User: The target is vanillate O-demethylase oxidoreductase VanB from Alphaproteobacteria, possibly a single domain of it.

Target sequence: MARQDDSITASIAIAAPIERVWNALIDHRLFGQWFRVDLEGPFAVGQQTVGAITYPGHEGAPWRSVTEVIDEPRRLVFRWPHGDDEDGREPDWTVVAFDLAPIRAGGTRVTVTETGFAALPEGSRETTMRRNAEGWEIQTRNLRRHVEGGTGG

Starting binder: SMSRAEQLRRELQAAMDDVLDALAALIEEAGSGDEKRYVKILFEIDEEFDTMLSEMSEEQLEELHAAVVGR

Computed backbone of the complex, before any changes:
Amino acid sequence: MARQDDSITASIAIAAPIERVWNALIDHRLFGQWFRVDLEGPFAVGQQTVGAITYPGHEGAPWRSVTEVIDEPRRLVFRWPHGDDEDGREPDWTVVAFDLAPIRAGGTRVTVTETGFAALPEGSRETTMRRNAEGWEIQTRNLRRHVEGGTGG
Amino acid sequence: SMSRAEQLRRELQAAMDDVLDALAALIEEAGSGDEKRYVKILFEIDEEFDTMLSEMSEEQLEELHAAVVGR
Repeated sequence: MARQDDSITASIAIAAPIERVWNALIDHRLFGQWFRVDLEGPFAVGQQTVGAITYPGHEGAPWRSVTEVIDEPRRLVFRWPHGDDEDGREPDWTVVAFDLAPIRAGGTRVTVTETGFAALPEGSRETTMRRNAEGWEIQTRNLRRHVEGGTGG
Repeated sequence: SMSRAEQLRRELQAAMDDVLDALAALIEEAGSGDEKRYVKILFEIDEEFDTMLSEMSEEQLEELHAAVVGR
């Protein structure tokens, strides 16, 4: 029972060069193809990115993020809110970091880390962490499929 | 911050990447003509290792890490 209070992580090895994997993260239209979200604009440090989820079963759910780091081709970091717009209260934020490293045969390891769950309400923290951990396992496989299969996600 | 279990998994994954990278280099140097198939197998091994790590307790991860990285 080694449950984390603050972070979740997913890791995947992708048989594609780091520049191709990076482009699938930083080009908001490519990001949208594998993640299944319609982003209205690019990630830009210090700025908000908005959009709407297109993933089957969740269509129309809002995406909002604020980009914190772009260190091409190795690291993309953004924060996103939980509990947005409830009684005028400020949302709780978690931070998502994509880290890329080259590996064997011209491939890339992608590590996704989401941190900051300790700030979420205790009643929803564990459920949100579990749901997002499962989501990152699915989405890193979608990223791999997109990049290894060419432009079609 | 990253939990202890996640730190251990990350360090163990890095150690496995070093091993698999070395094997891939040897496969390419050998020039057998089957390199694509062997490299595919290495990626399959990576996936199985990641699955194994995800199922291990922190105590199990500590034990493996000490045996492999702490040498």

Expert: All structures and binding effects here are predictions from computer models, not measurements.

User: With E6D and Q13N, does the binder hold the target more firmly?

Expert: No, it is predicted to hold less firmly. The binder's Glu6 packs against target Ile8 and Thr9 and hydrogen-bonds to Thr9's backbone; the shorter Asp6 bonds to Ser7 instead and leaves Ile8. Asn13 gives up Gln13's hydrogen bond to target Ser11 and rests against Arg109. Either change could be responsible, and neither is kept.

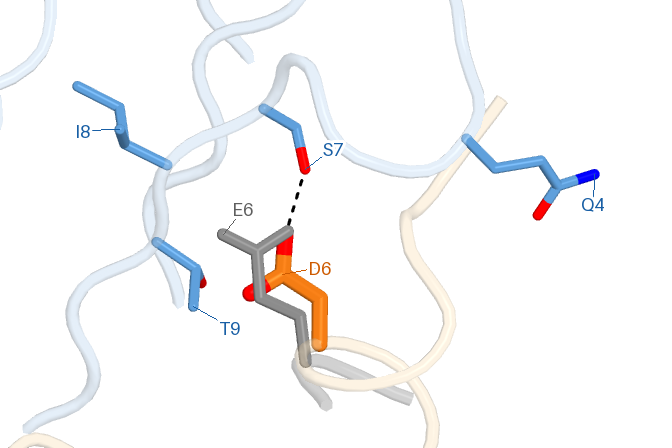
E6D near target Ser7, Ile8 and Thr9, with the old side chain gray, the new one orange and target residues blue. Dashes in these pictures mark polar contacts in a single prediction; the discussion ignores those that don't recur across predictions.

User: Is D17N harmful or helpful?

Expert: Very harmful, the prediction suggests. Asp17, on the binder's first helix, forms salt bridges with target Arg104 and Arg109. Asparagine is similar in size but neutral, and the variant finds no reliable binding position, so the charge probably matters.

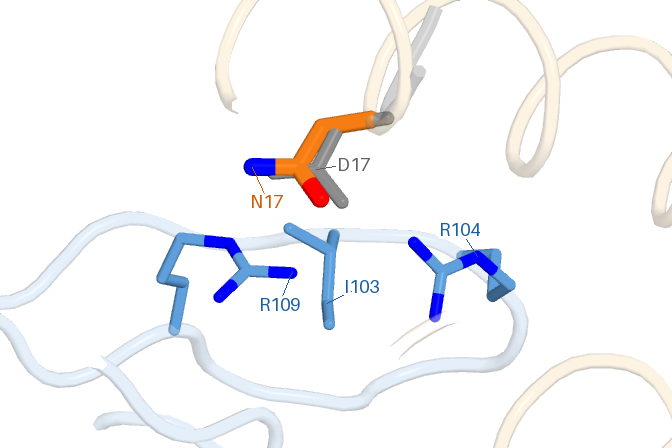
D17N overlaid on the earlier pose, beside target Ile103, Arg104 and Arg109.

User: Does E58M help, hurt or make no difference?

Expert: It is predicted to be neutral. Neither glutamate nor methionine makes lasting target contact from this spot on the binder's third helix, and Glu58 stays.

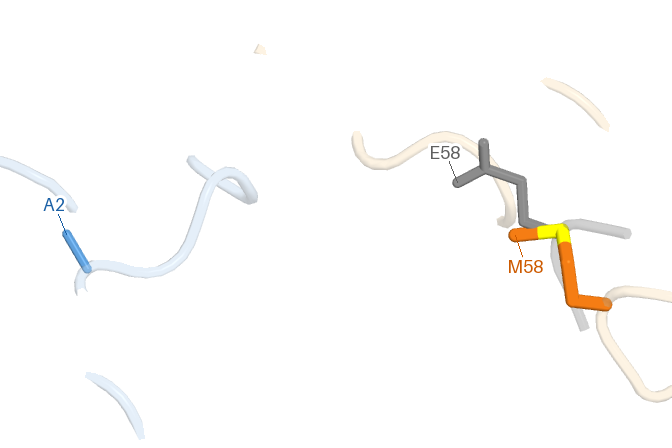
E58M with target Ala2.

User: Should D21Q go into affinity maturation?

Expert: No, it sharply undermines predicted binding. The binder's Asp21 lies against target Ile103 and Arg104, pairing with the arginine's charge and hydrogen-bonding to its backbone. With the longer, uncharged glutamine, no dependable complex emerges.

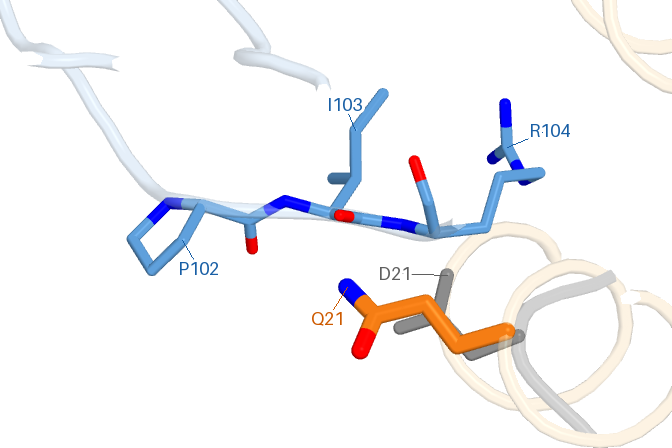
D21Q overlaid on the earlier pose, beside target Pro102, Ile103 and Arg104.

User: Does E28Y bind less well than the best design so far?

Expert: Yes, far less well in the model, with no convincing placement on the target. Glu28, on the binder's first helix, has no consistent target contact to lose, so the contacts do not explain this.

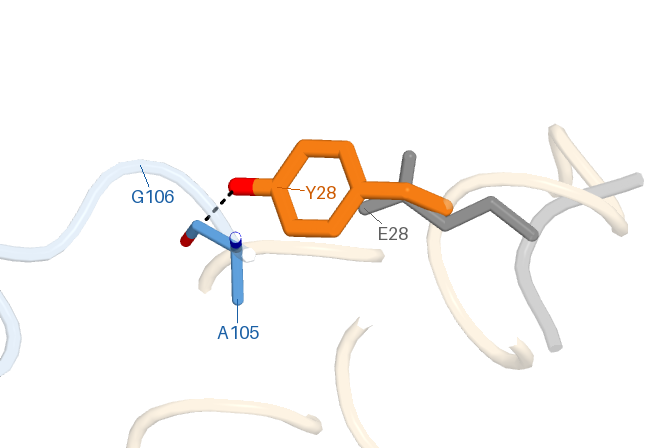
E28Y near target Ala105 and Gly106.

User: Would Q13H with D46E give a firmer hold?

Expert: No, the predicted hold is much weaker, and the binding position becomes uncertain. The binder's Gln13 hydrogen-bonds to target Ser11, while Asp46, on its second helix, pairs with Arg104 and Arg109. Glutamate keeps the charge but may reach too far, or the histidine ring may fit poorly; the effects cannot be separated.

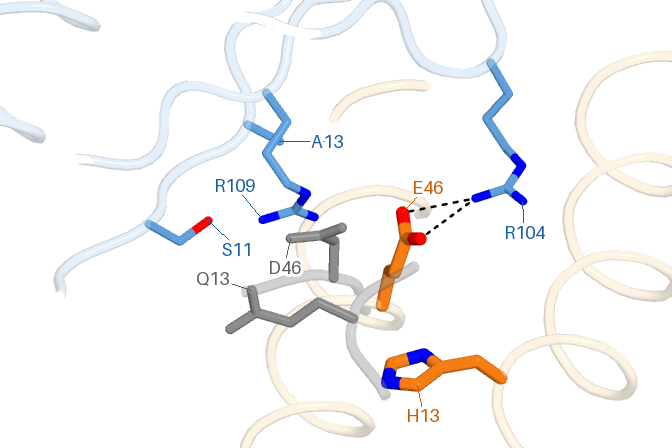
D46E and Q13H with target Ser11, Ala13, Arg104 and Arg109.

User: Is F43L helpful or harmful?

Expert: Apparently very harmful to predicted binding. Phe43, on the binder's second helix, covers a largely nonpolar patch formed by target Ala13, Ile14, Ala15, Ile103 and Arg104. The leucine variant has no trustworthy pose, perhaps because it cannot fill the space of the broad ring.

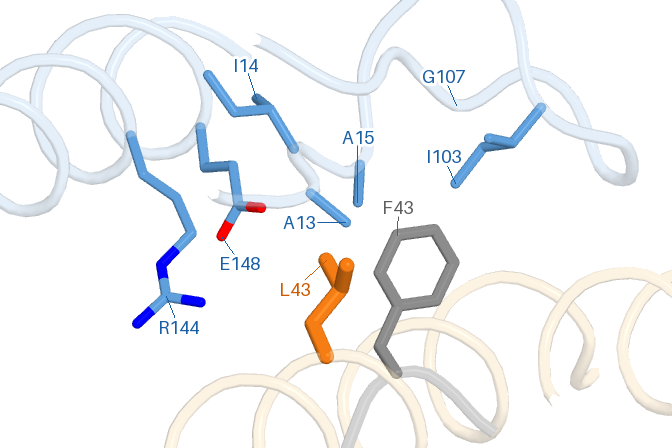
F43L among target residues including Ala13, Ile14, Ala15 and Ile103.

User: How would you rate M2S?

Expert: Neutral, by the prediction. Met2, in the binder's opening loop, only grazes target Ser7, and serine makes no regular contact, so little seems to be at stake. Met2 stays.

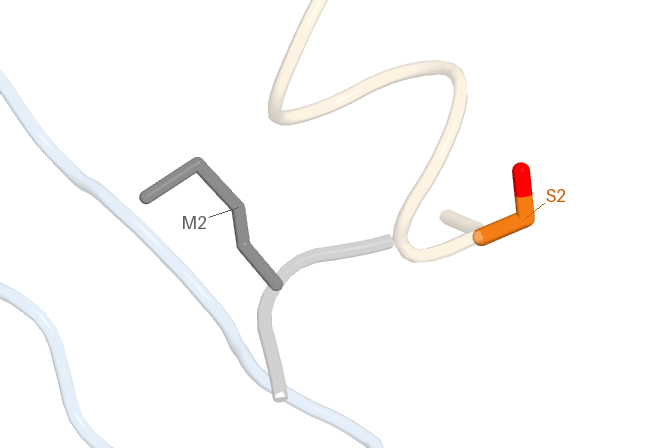
M2S with the old binder overlaid on the new pose, and no target residue near enough to draw.

User: Is L20Q worth taking into affinity maturation?

Expert: No, it is expected to weaken binding greatly. The binder's Leu20 leans against target Arg104, whose hydrocarbon stem can suit a nonpolar neighbor. Polar glutamine may serve that role poorly, and the model cannot place the variant with confidence.

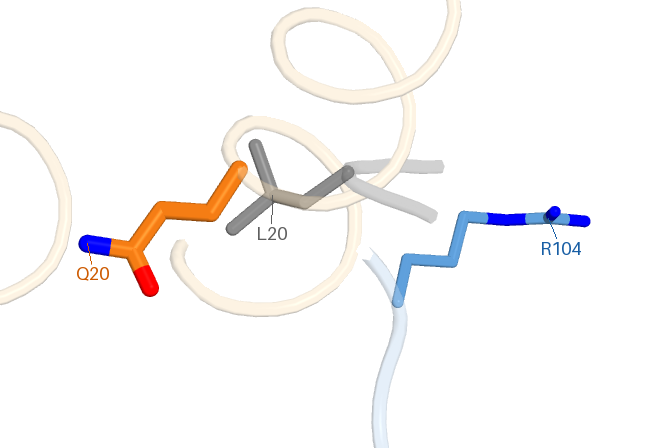
L20Q beside target Arg104.

User: Does D21N bind less well than the best design so far?

Expert: Yes, it is predicted to bind much less well, without a settled pose. Asparagine preserves the size of the binder's Asp21, so glutamine's extra length was probably not the whole problem. Both remove the charge facing target Arg104.

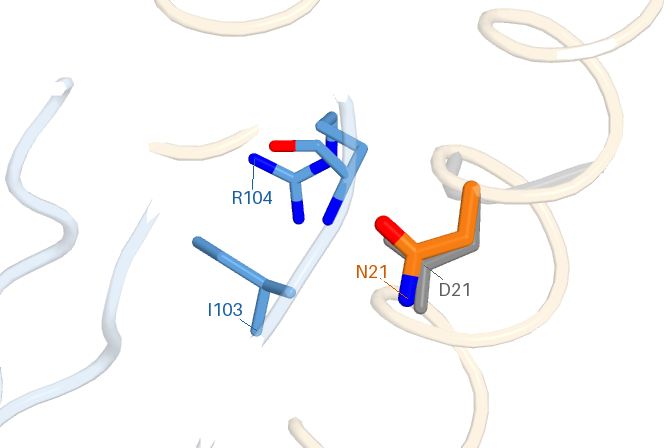
D21N overlaid on the earlier pose, beside target Ile103 and Arg104.

User: Would D21I hold the target more firmly?

Expert: No, far less firmly in the model, again with no reliable arrangement. Isoleucine could in principle pack against target Ile103, but its side chain offers Arg104 neither charge nor hydrogen bonding. All three replacements suggest that this binder position needs its carboxylate.

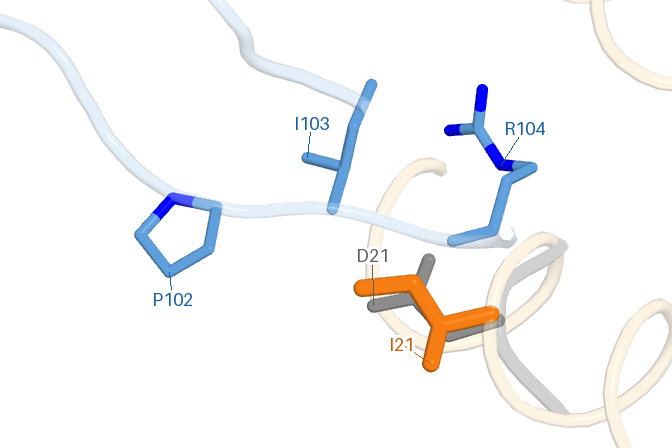
D21I overlaid on the earlier pose, beside target Pro102, Ile103 and Arg104.

User: Is E28W harmful or helpful?

Expert: Very harmful, according to the prediction, which yields no credible pose. As with tyrosine, lost contacts offer no explanation. A large ring may crowd the target's Ala105 loop, or the binder may need the negative charge.

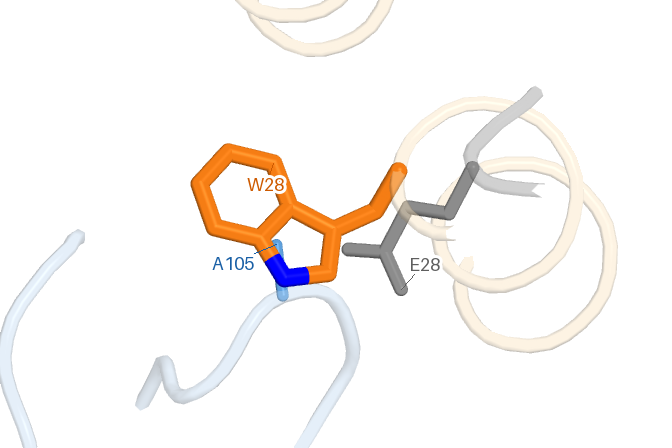
E28W overlaid on the earlier pose, near target Ala105.

User: Does R10I help, hurt or make no difference?

Expert: It helps predicted binding. Arg10, on the binder's first helix, forms a salt bridge with target Asp99, whereas Ile10 packs against Thr9. A compact nonpolar side chain may suit this strand surface better than a long, charged one, even though the binder's Leu42 loses touch with target Arg104. This becomes the best design so far.

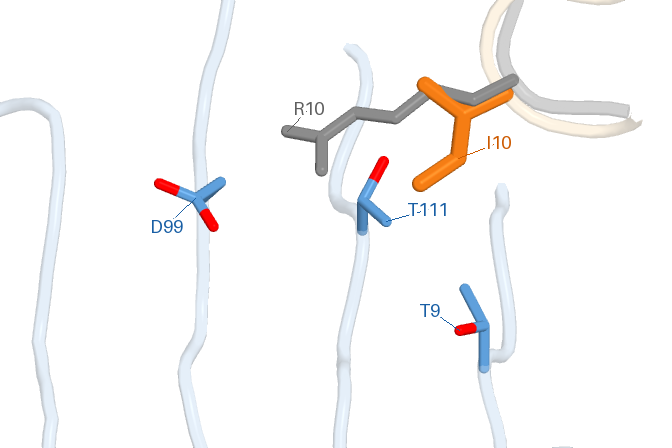
R10I with target Thr9, Asp99 and Thr111.

User: Should E47D and D50V go into affinity maturation together?

Expert: Yes, the pair boosts predicted binding and is kept alongside R10I. On the binder's second helix, Asp47 retains Glu47's salt bridge with target Arg144. Asp50, which paired with target Arg109 at the start, now only brushes Ser11, and Val50 packs against that serine. The binder's Met2, Leu42 and Asp46 also gain packing against target Thr113, Arg104 and Ala13, respectively, though Glu6 loses some hydrogen bonding. A closer fit may explain the gain, but neither change can be credited alone.

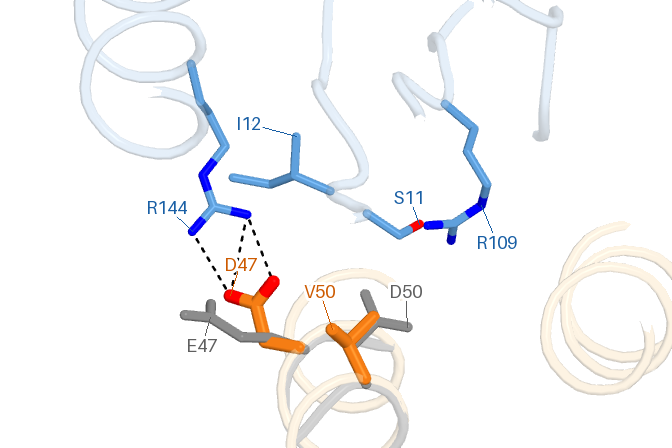
D50V and E47D with target Ser11, Ile12, Arg109 and Arg144.

User: Does L20H bind less well than the best design so far?

Expert: Yes, much less well in the prediction. The binder's His20 keeps Leu20's contact with target Arg104 and even adds a hydrogen bond, while Asp17 shifts its packing from target Arg109 to Ile103. The contacts give no clear cause, but together with the glutamine result, this suggests a nonpolar side chain belongs here.

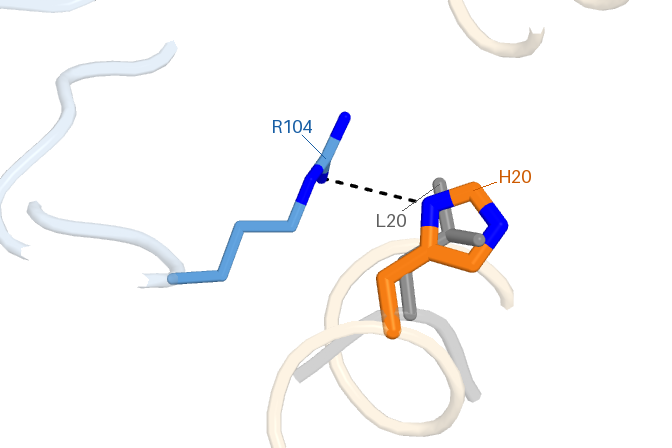
L20H beside target Arg104.

User: Would E6D alone, added to the best design so far, give a firmer hold?

Expert: Yes, a firmer one is predicted, and it is kept. The binder's Asp6 still packs against target Ile8 and Thr9, but trades Glu6's hydrogen bond to Thr9 for bonds to Ser7 and the Ile8 backbone. The shorter side chain seems to suit this strand. Its earlier setback may reflect Q13N, although the rest of the binder has also changed since.

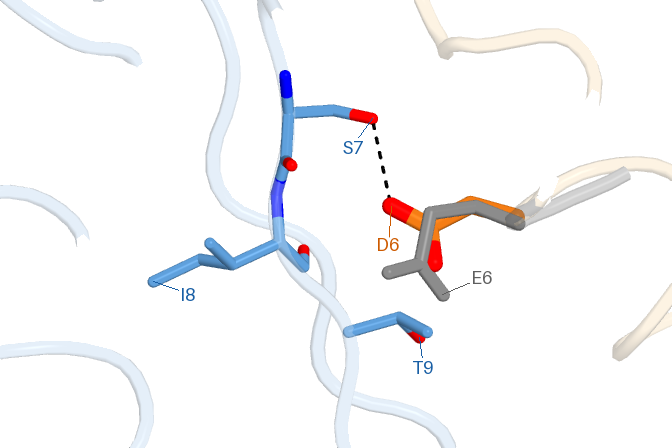
E6D with target Ser7, Ile8 and Thr9.

User: Is S57D helpful or harmful?

Expert: Neither, judging by the prediction. In this binder loop, neither serine nor aspartate stays in contact with the target. The binder's Asp6 loses its bond to the target's Ile8 backbone without evident cost, and Ser57 remains.

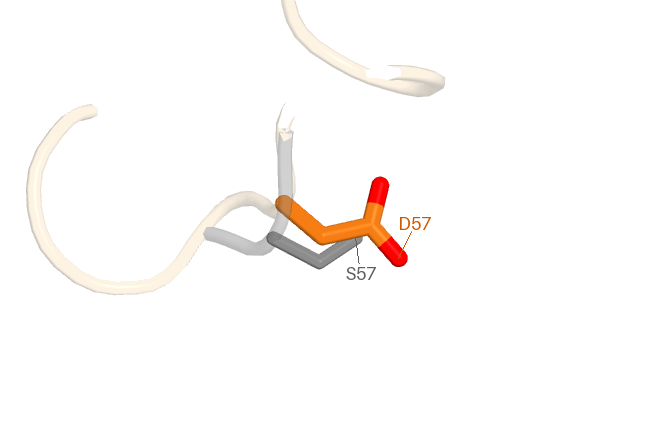
S57D, with no target residue near enough to draw.

User: How would you rate L20R with E28Y?

Expert: The pair badly hurts predicted binding and leaves the pose unresolved. Arginine replaces the binder's Leu20 beside target Arg104, where like charges could repel, while Glu28 only skims target Ala105. E28Y was already very damaging alone, so the share due to L20R is unknown.

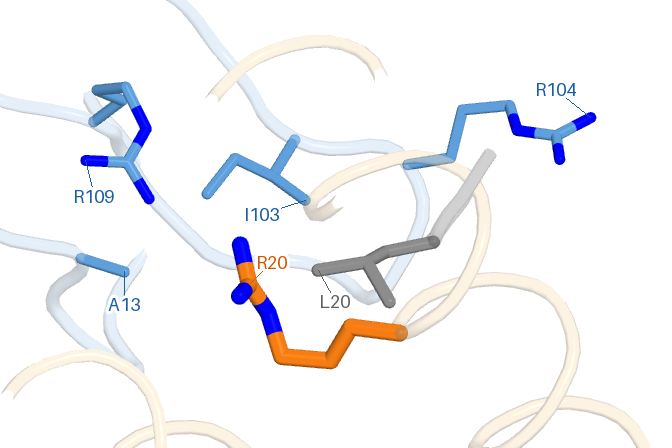
L20R with target Ala13, Ile103, Arg104 and Arg109.

User: Which design is best overall?

Expert: The one carrying E6D, R10I, E47D and D50V. It is predicted to bind far better than the start, with a confidently modelled interface.

Final binder: SMSRADQLRIELQAAMDDVLDALAALIEEAGSGDEKRYVKILFEIDDEFVTMLSEMSEEQLEELHAAVVGR

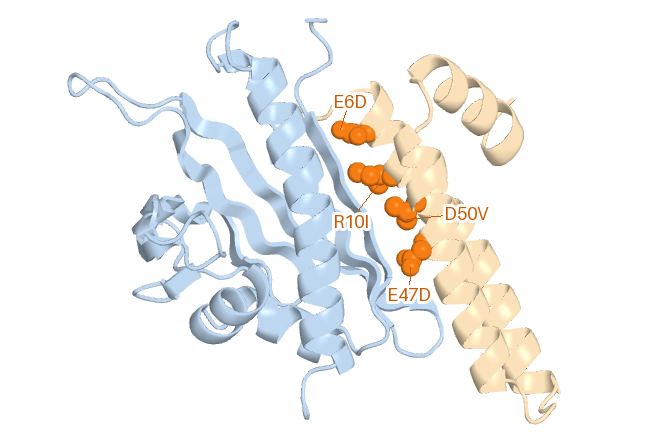
The final complex, with the target pale blue, the binder pale orange and the changed side chains as orange spheres.

User: What does this target want from a binder?

Expert: The predictions favor acidic and nonpolar side chains gathered around target Arg104 and Arg109. The binder's Asp17 and Asp46 pair with these arginines, and Asp21 bonds to the Arg104 backbone. Nonpolar Leu20 lies against Arg104, and aromatic Phe43 covers target Ala13, Ala15 and Ile103.

Farther out, they favor a short acid at binder position 6 for target Ser7 and Ile8, and isoleucine at 10, which ends up against target Thr111. Asp47 facing target Arg144 and Val50 against target Ser11 are supported only as a pair. The changes tried at binder positions 2, 57 and 58 matter little.

The predictions argue against removing the binder's charge at 17 or 21, putting polar residues at 20, shrinking Phe43 to leucine, or placing large aromatic rings at 28.